Mutating a nanobody against ribosomal protein uL23

The target was large ribosomal subunit protein uL23 from Planctomycetota: MRDPRQIVLRPLLNEKGELLKQRVRAYPFEVAVSATKIEIRNAIEQIFDNVKVVAVRTMMRKGKMRRLRYKTGRTRHWKRALVFLSPDSTIDM

The starting nanobody, numbered sequentially along its chain: QVQLVESGGGLVQPGGSLRLSCAASGFTFSKYSMNWYRQVPGQGLEWVTSINRKGYAFYADSVKGRFTVSRDNPKSTVSLQMNSLKPEDTGVYYCMAPDRLDSTVRHWGQGTQVTVSS

Predicted starting complex, target first:
Amino acid sequence: MRDPRQIVLRPLLNEKGELLKQRVRAYPFEVAVSATKIEIRNAIEQIFDNVKVVAVRTMMRKGKMRRLRYKTGRTRHWKRALVFLSPDSTIDM
Amino acid sequence: QVQLVESGGGLVQPGGSLRLSCAASGFTFSKYSMNWYRQVPGQGLEWVTSINRKGYAFYADSVKGRFTVSRDNPKSTVSLQMNSLKPEDTGVYYCMAPDRLDSTVRHWGQGTQVTVSS
Repeated sequence: MRDPRQIVLRPLLNEKGELLKQRVRAYPFEVAVSATKIEIRNAIEQIFDNVKVVAVRTMMRKGKMRRLRYKTGRTRHWKRALVFLSPDSTIDM
Repeated sequence: QVQLVESGGGLVQPGGSLRLSCAASGFTFSKYSMNWYRQVPGQGLEWVTSINRKGYAFYADSVKGRFTVSRDNPKSTVSLQMNSLKPEDTGVYYCMAPDRLDSTVRHWGQGTQVTVSS
């Protein structure tokens, strides 16, 4: 099993992410592009205490256009995951 | 009475390093996730890094590979090692602990100024 830190890369801590936590108990993360839903569930349950994942939804996102000194390019595509928890579980960040 | 006190800020040249520290009191430190945010001039408050109770660390893309967060539970401190500093890292750095009972409450320190300039 891969190291959970190689699967779950960072939480998406913005206003939209806070609304999702409040309304639907969905926790958004950036995850490895190659990560499966099963790997994401297992990693989340290993990283955070007393967490039961009931569903994982993933989506691919386009990178952003960036200027790098003397050229313009699109950053790498990335994968977002929404991690849904059981009613008695929370992730505090 | 939760209290967080940041220290270690200062003036440093681009490419330099600083180590920030946050001393915590008034709660059971080992039970809390700890966070660093920064207020960059002309921008809003920006998440920098988090470290959870188990020691798993997460970083914003802009600092990944340059910053390292760590915690010392016996000393109730969280530290931020900042390497390869850039002028865009200039700002006031705050540590934050989310309240365990009220998810709408955040406990903040007073902040420490970091200035990266020639």

All structures here were computed, and each reported effect rests on a model's prediction for the interface rather than on a measurement.

1. What the Ser33→Val, Tyr56→Trp variant did to predicted binding, relative to the starting baseline, was reduce it sharply. Ser33 in CDR1 had hydrogen-bonded to the backbone of target Asp92, while Tyr56 in CDR2 had packed against target Arg5 and Ile47. Valine lacks a hydroxyl and tryptophan is bulkier than tyrosine, so either could have been responsible. The variant could not be placed reliably on the target.

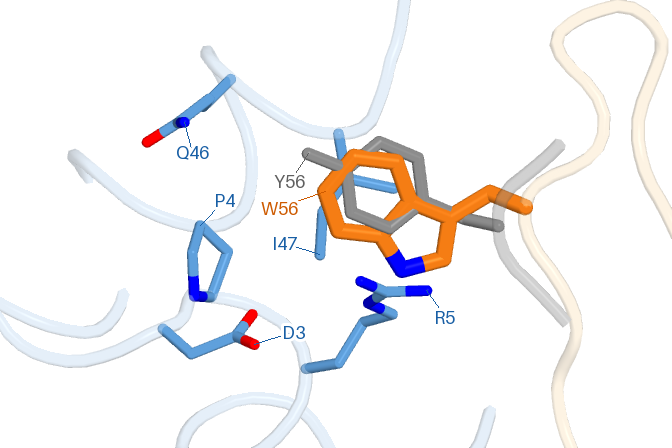
Tyr56→Trp beside target Pro4, Arg5 and Ile47, with the old side chain gray, the new one orange and target residues blue. Here and below, any dashes link polar atoms that lie close in one sampled model; the description keeps to bonds found in a majority of the models.

2. The predicted binding call for Tyr56→Leu alone was a large loss. No dependable pose emerged. Since leucine is also hydrophobic, the surface at target Arg5 and Ile47 seemed to need something more specific, perhaps tyrosine's flat ring together with its polar tip.

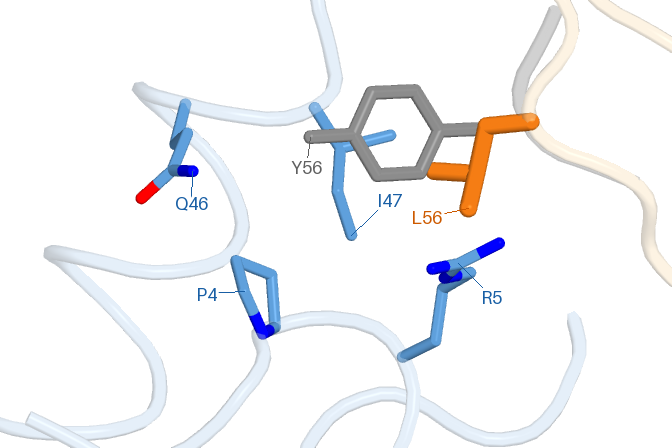
Tyr56→Leu, overlaid on the baseline pose, near target Arg5 and Ile47.

3. The Lys54→Arg, Arg106→Lys variant was predicted to bind about as well as the baseline, which stayed in place. In CDR2, Arg54 reproduced lysine's hydrogen bond to the backbone of target Gln46, along with its packing and salt bridge at target Asp49. In CDR3, Arg106 had paired with target Glu18 while lying near the like-charged target Lys21, whereas Lys106 only grazed target Met93. That salt bridge was apparently dispensable.

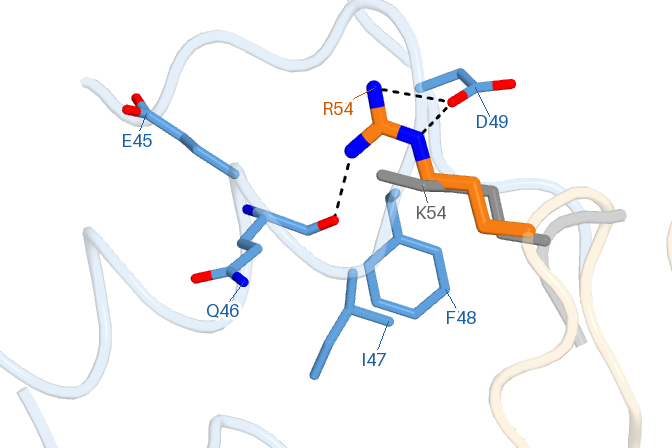
Lys54→Arg with target Gln46 and Asp49.

4. Pairing Lys54→Arg with Arg106→Asn greatly reduced predicted binding and left the pose uncertain. This variant differed from the previous one only at binder position 106, which implicated asparagine. Length or positive charge may have mattered there, although the contacts did not show why, since Lys106 had managed without a salt bridge.

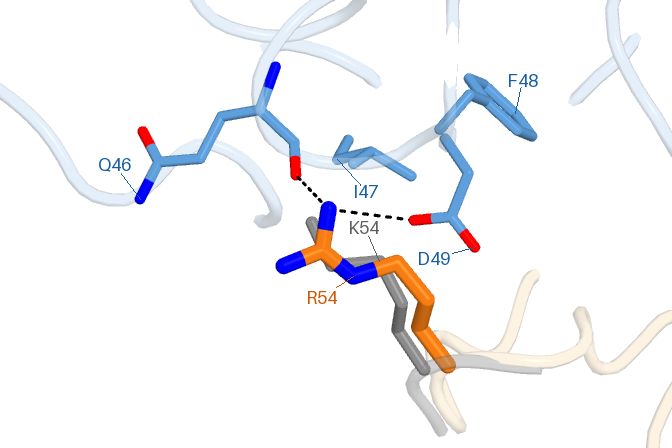
Lys54→Arg near target Gln46, Phe48 and Asp49.

5. For Ser50→Gln with Arg53→Asn, both in CDR2, the computed call was no change, and neither was kept. Ser50 had packed on target Met93, while glutamine merely brushed target Pro11, Asp92 and Met93. Asn53 replaced arginine's packing and salt bridge at target Asp49 with a hydrogen bond, and binder Pro98 gained contact with target Met93. A charge at position 53 thus seemed optional.

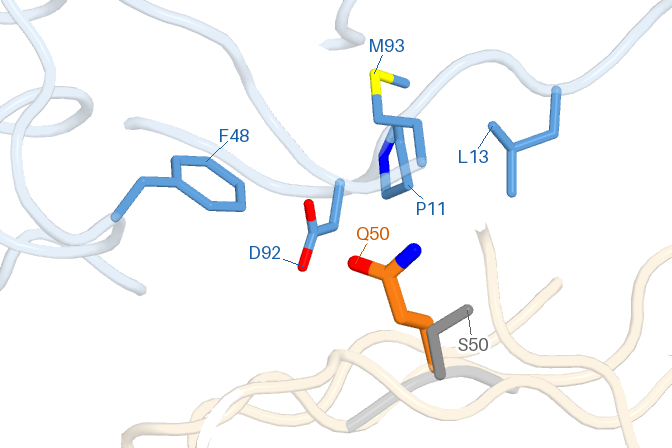
Ser50→Gln among target Pro11, Asp92 and Met93.

6. The Ser50→Arg, Tyr59→Phe variant was expected to bind far worse. Tyr59 in CDR2 had only skimmed target Arg10, so losing its hydroxyl looked like the milder mutation. A long, charged arginine may have fitted poorly where serine met the nonpolar target Met93, but no trustworthy pose was available to check this.

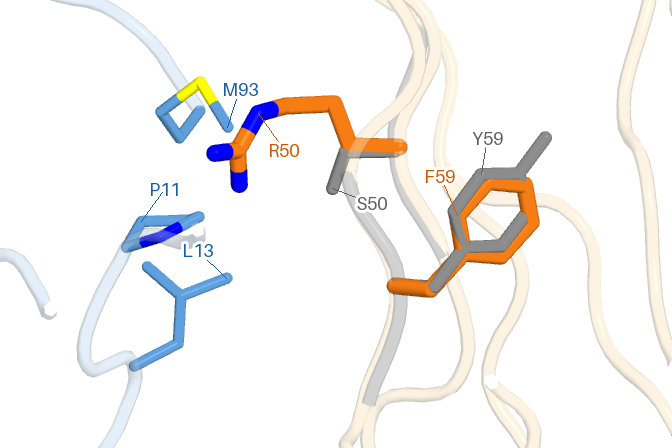
Ser50→Arg and Tyr59→Phe, overlaid on the baseline pose, with target Pro11, Leu13 and Met93.

7. What Ser50→Ile with Lys54→Asn did to modelled binding was reduce it. Isoleucine put a branched side chain where serine had met target Met93, and asparagine lacked the reach and charge that lysine had offered target Gln46 and Asp49. Either could have contributed, and the new contacts remained unresolved.

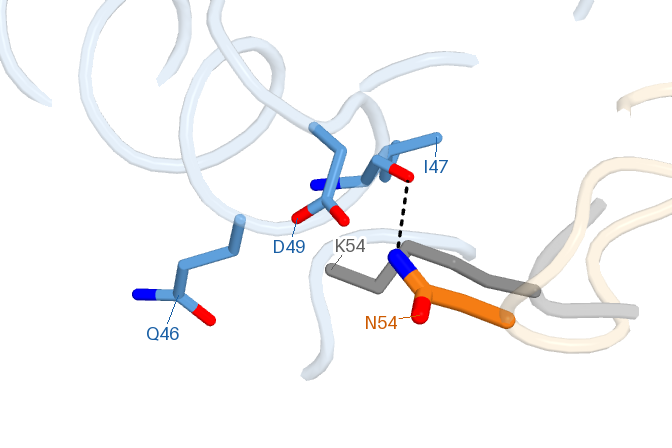
Lys54→Asn beside target Gln46, Ile47 and Asp49.

8. The predicted call for Lys54→Trp with Tyr56→Phe was a heavy loss, with no settled pose. Tryptophan put a large neutral ring in place of the charge facing target Asp49. Phenylalanine preserved the ring that had lain against target Arg5 and Ile47 but dropped its hydroxyl, whose importance this pairing could not establish.

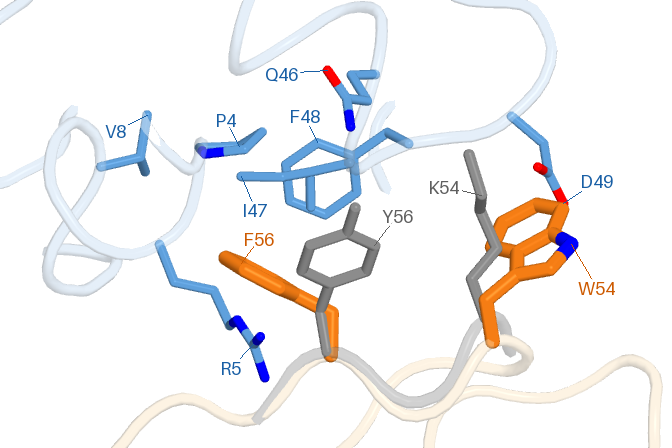
Tyr56→Phe and Lys54→Trp, overlaid on the baseline pose, near target Arg5, Ile47 and Asp49.

9. With Arg53→Met and Tyr56→Arg, the nanobody was predicted to bind much worse and could not be positioned with confidence. Methionine gave up the salt bridge to target Asp49, though variant 5 had tolerated that loss. The likelier culprit was Arg56, which exchanged a packing ring for a positive charge near target Arg5.

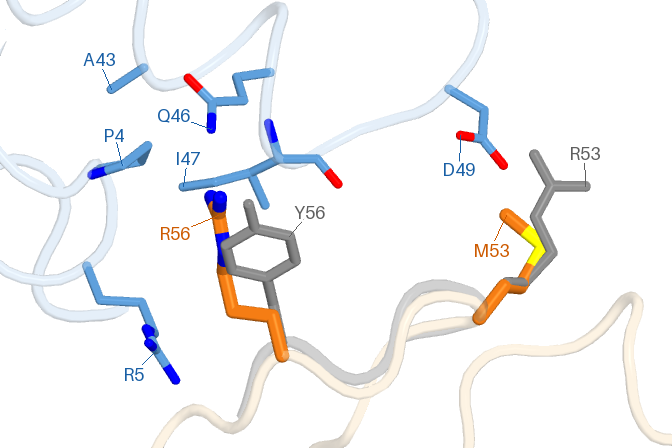
Tyr56→Arg and Arg53→Met, overlaid on the baseline pose, near target Arg5, Ile47 and Asp49.

10. Asn52→Asp with Tyr56→Asn reduced predicted binding steeply, leaving no reliable arrangement. Asn52 in CDR2 had hydrogen-bonded to the backbone of target Ile47, and aspartate has a similar shape but normally cannot donate such a bond. Asn56, meanwhile, offered little of tyrosine's packing surface. Both changes were plausible causes.

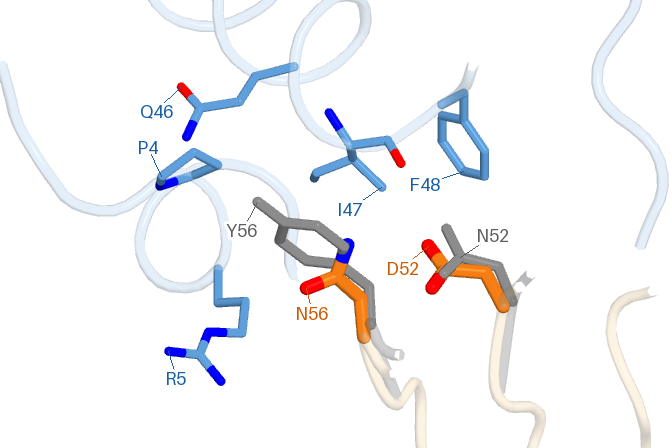
Tyr56→Asn and Asn52→Asp, overlaid on the baseline pose, with target Arg5, Ile47 and Phe48.

11. The computed call for Asn35→Tyr with Phe58→Ile was a large loss. Phe58 in CDR2 had nestled among target Leu9, Pro11, Ile47, Phe48 and Met93, a hydrophobic patch that isoleucine might cover less fully. In CDR1, Asn35 had lain at the fringe of target Met93, where tyrosine might have caused crowding. The pose was too uncertain to separate these explanations.

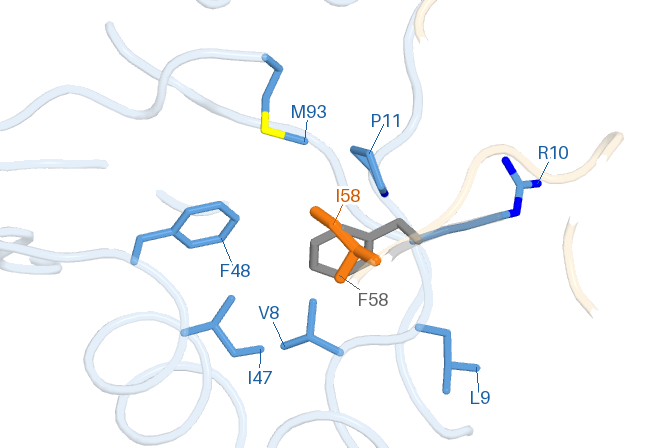
Phe58→Ile among target Leu9, Pro11, Ile47, Phe48 and Met93.

12. The Ser33→Asp, Tyr56→Leu variant was expected to bind far worse than the baseline and had no convincing pose. Aspartate replaced the hydroxyl that had bonded to target Asp92 with a potentially repulsive charge. However, Leu56 had been very costly alone, so this showed only that Asp33 did not rescue it.

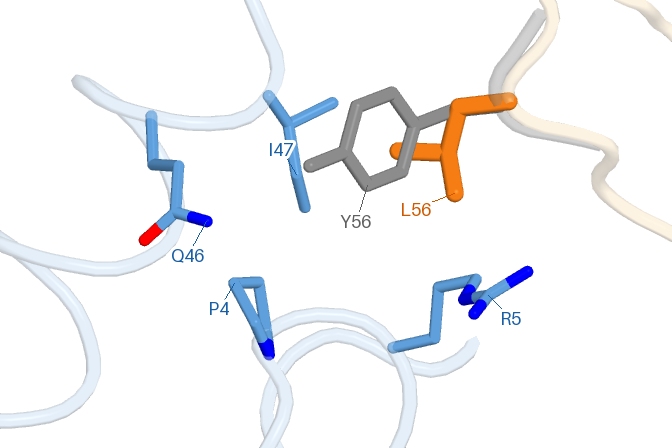
Tyr56→Leu, overlaid on the baseline pose, beside target Pro4, Arg5 and Ile47.

13. What Ser33→Thr with Phe58→Met did to predicted binding was cut it severely. Threonine retained the hydroxyl used at target Asp92 but added a methyl group, while methionine replaced the rigid ring near target Leu9 and Pro11 with a flexible chain. Lost ring packing would fit both this result and variant 11, although neither isolated position 58 or yielded a firm pose.

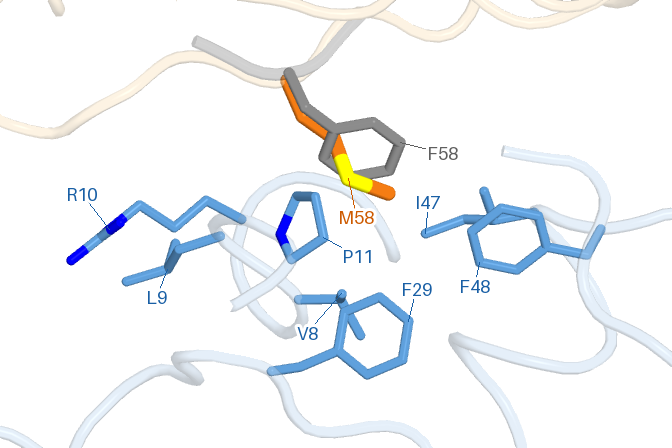
Phe58→Met among target Leu9, Pro11, Ile47 and Phe48.

14. The predicted call for Arg53→Ser with Arg106→Lys was a gain, and this variant became the baseline. Ser53 kept only slight contact with target Asp49, giving up arginine's salt bridge. Lys106 paired with target Glu18 without arginine's close approach to target Lys21. Reduced repulsion may have helped, but Lys106 had brought no gain in variant 3, so neither mutation could take sole credit.

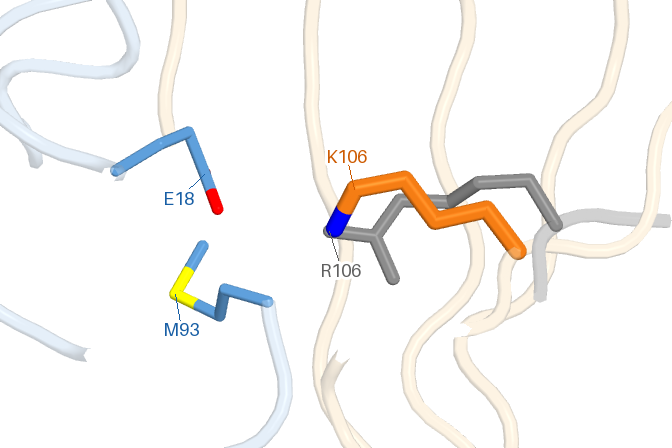
Arg106→Lys with target Glu18 and Met93.

15. Adding Asn52→Thr was predicted to make the nanobody bind better, and it was carried forward. Threonine kept the hydrogen bond to the backbone of target Ile47 and also packed on target Phe48, plausibly through its methyl group. Elsewhere, the backbone of binder Ser33 bonded to target Asp92, Tyr56 reached target Pro4, and Phe58 traded target Phe48 and Met93 for Val8. The gain came even though binder Lys54 lost its salt bridge to target Asp49.

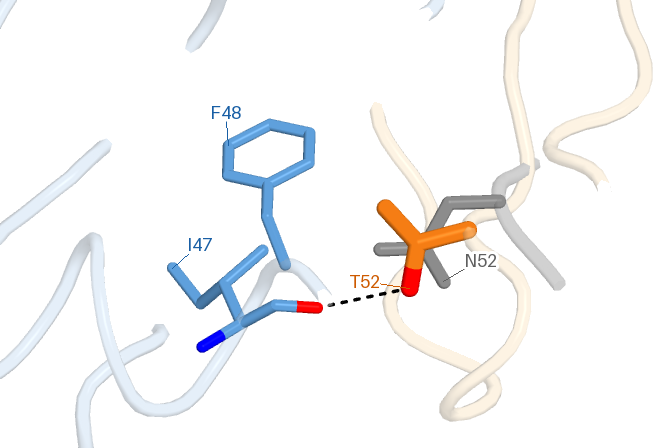
Asn52→Thr beside target Ile47 and Phe48.

16. Tyr32→Ser with Thr104→Ser improved modelled binding, and both entered the baseline. Tyr32 in CDR1 had just brushed target Asp92, while Ser32 made no persistent contact, nor did either residue at CDR3 position 104. Binder Ser33 lost its packing and some hydrogen bonding at target Asp92, but Ser33, Phe58 and Pro98 all gained packing on target Met93. The benefit was probably indirect, perhaps from smaller side chains letting the loops settle differently.

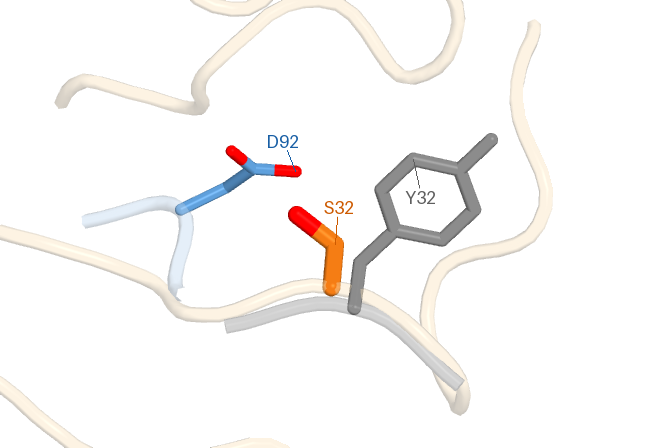
Tyr32→Ser near target Asp92.

17. The computed call for Lys31→Arg with Tyr56→Asp was a large loss, with no dependable pose. Lys31 in CDR1 had made only glancing contact with target Asp49, and arginine conserved its charge. Aspartate might have complemented target Arg5, but it removed the ring packed against target Pro4, Arg5 and Ile47, which was the more likely cause.

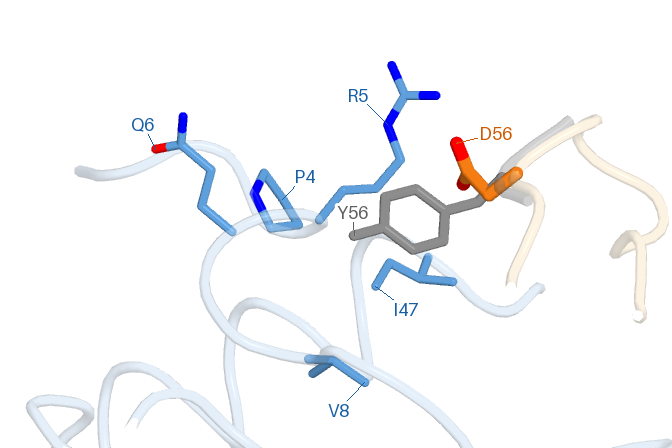
Tyr56→Asp near target Pro4, Arg5 and Ile47.

The best design was variant 16, carrying Tyr32→Ser, Asn52→Thr, Arg53→Ser, Thr104→Ser and Arg106→Lys. It was predicted to bind far better than the start, with moderate confidence in its interface.

Its sequence was: QVQLVESGGGLVQPGGSLRLSCAASGFTFSKSSMNWYRQVPGQGLEWVTSITSKGYAFYADSVKGRFTVSRDNPKSTVSLQMNSLKPEDTGVYYCMAPDRLDSSVKHWGQGTQVTVSS

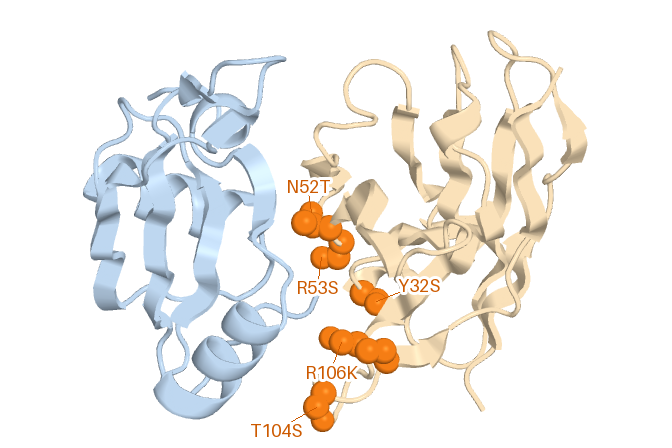
The final complex, with the target pale blue, the binder pale orange and the mutated side chains as orange spheres.

For this target, the predictions favored an aromatic core. Binder Tyr56 covered target Pro4, Arg5 and Ile47, while Phe58 covered target Val8 through Pro11, Ile47 and Met93, and framework Trp47 lay against target Arg10, Pro11 and Leu13. Every variant that replaced Tyr56 or Phe58 fared far worse, though only Tyr56→Leu was tested alone.

Around that core, the predictions favored small polar side chains. Binder Thr52 combined a hydrogen bond to the target backbone with packing on target Phe48. Binder Ser33, Pro98 and Ser103 engaged the target's Asp92–Met93 tail, and serine was accommodated at binder positions 32, 53 and 104.

Long, positively charged side chains were favored at binder positions 54 and 106, where the final lysines bonded to the backbones of target Gln46 and Met93, respectively. Their salt bridges were absent from the final model, and Lys106 again lay near target Lys21, so charge pairing seemed secondary to packing and backbone hydrogen bonds. The predictions argued against replacing the core rings or putting asparagine at 106 and, more tentatively, against replacing Ser33 or putting arginine or isoleucine at 50.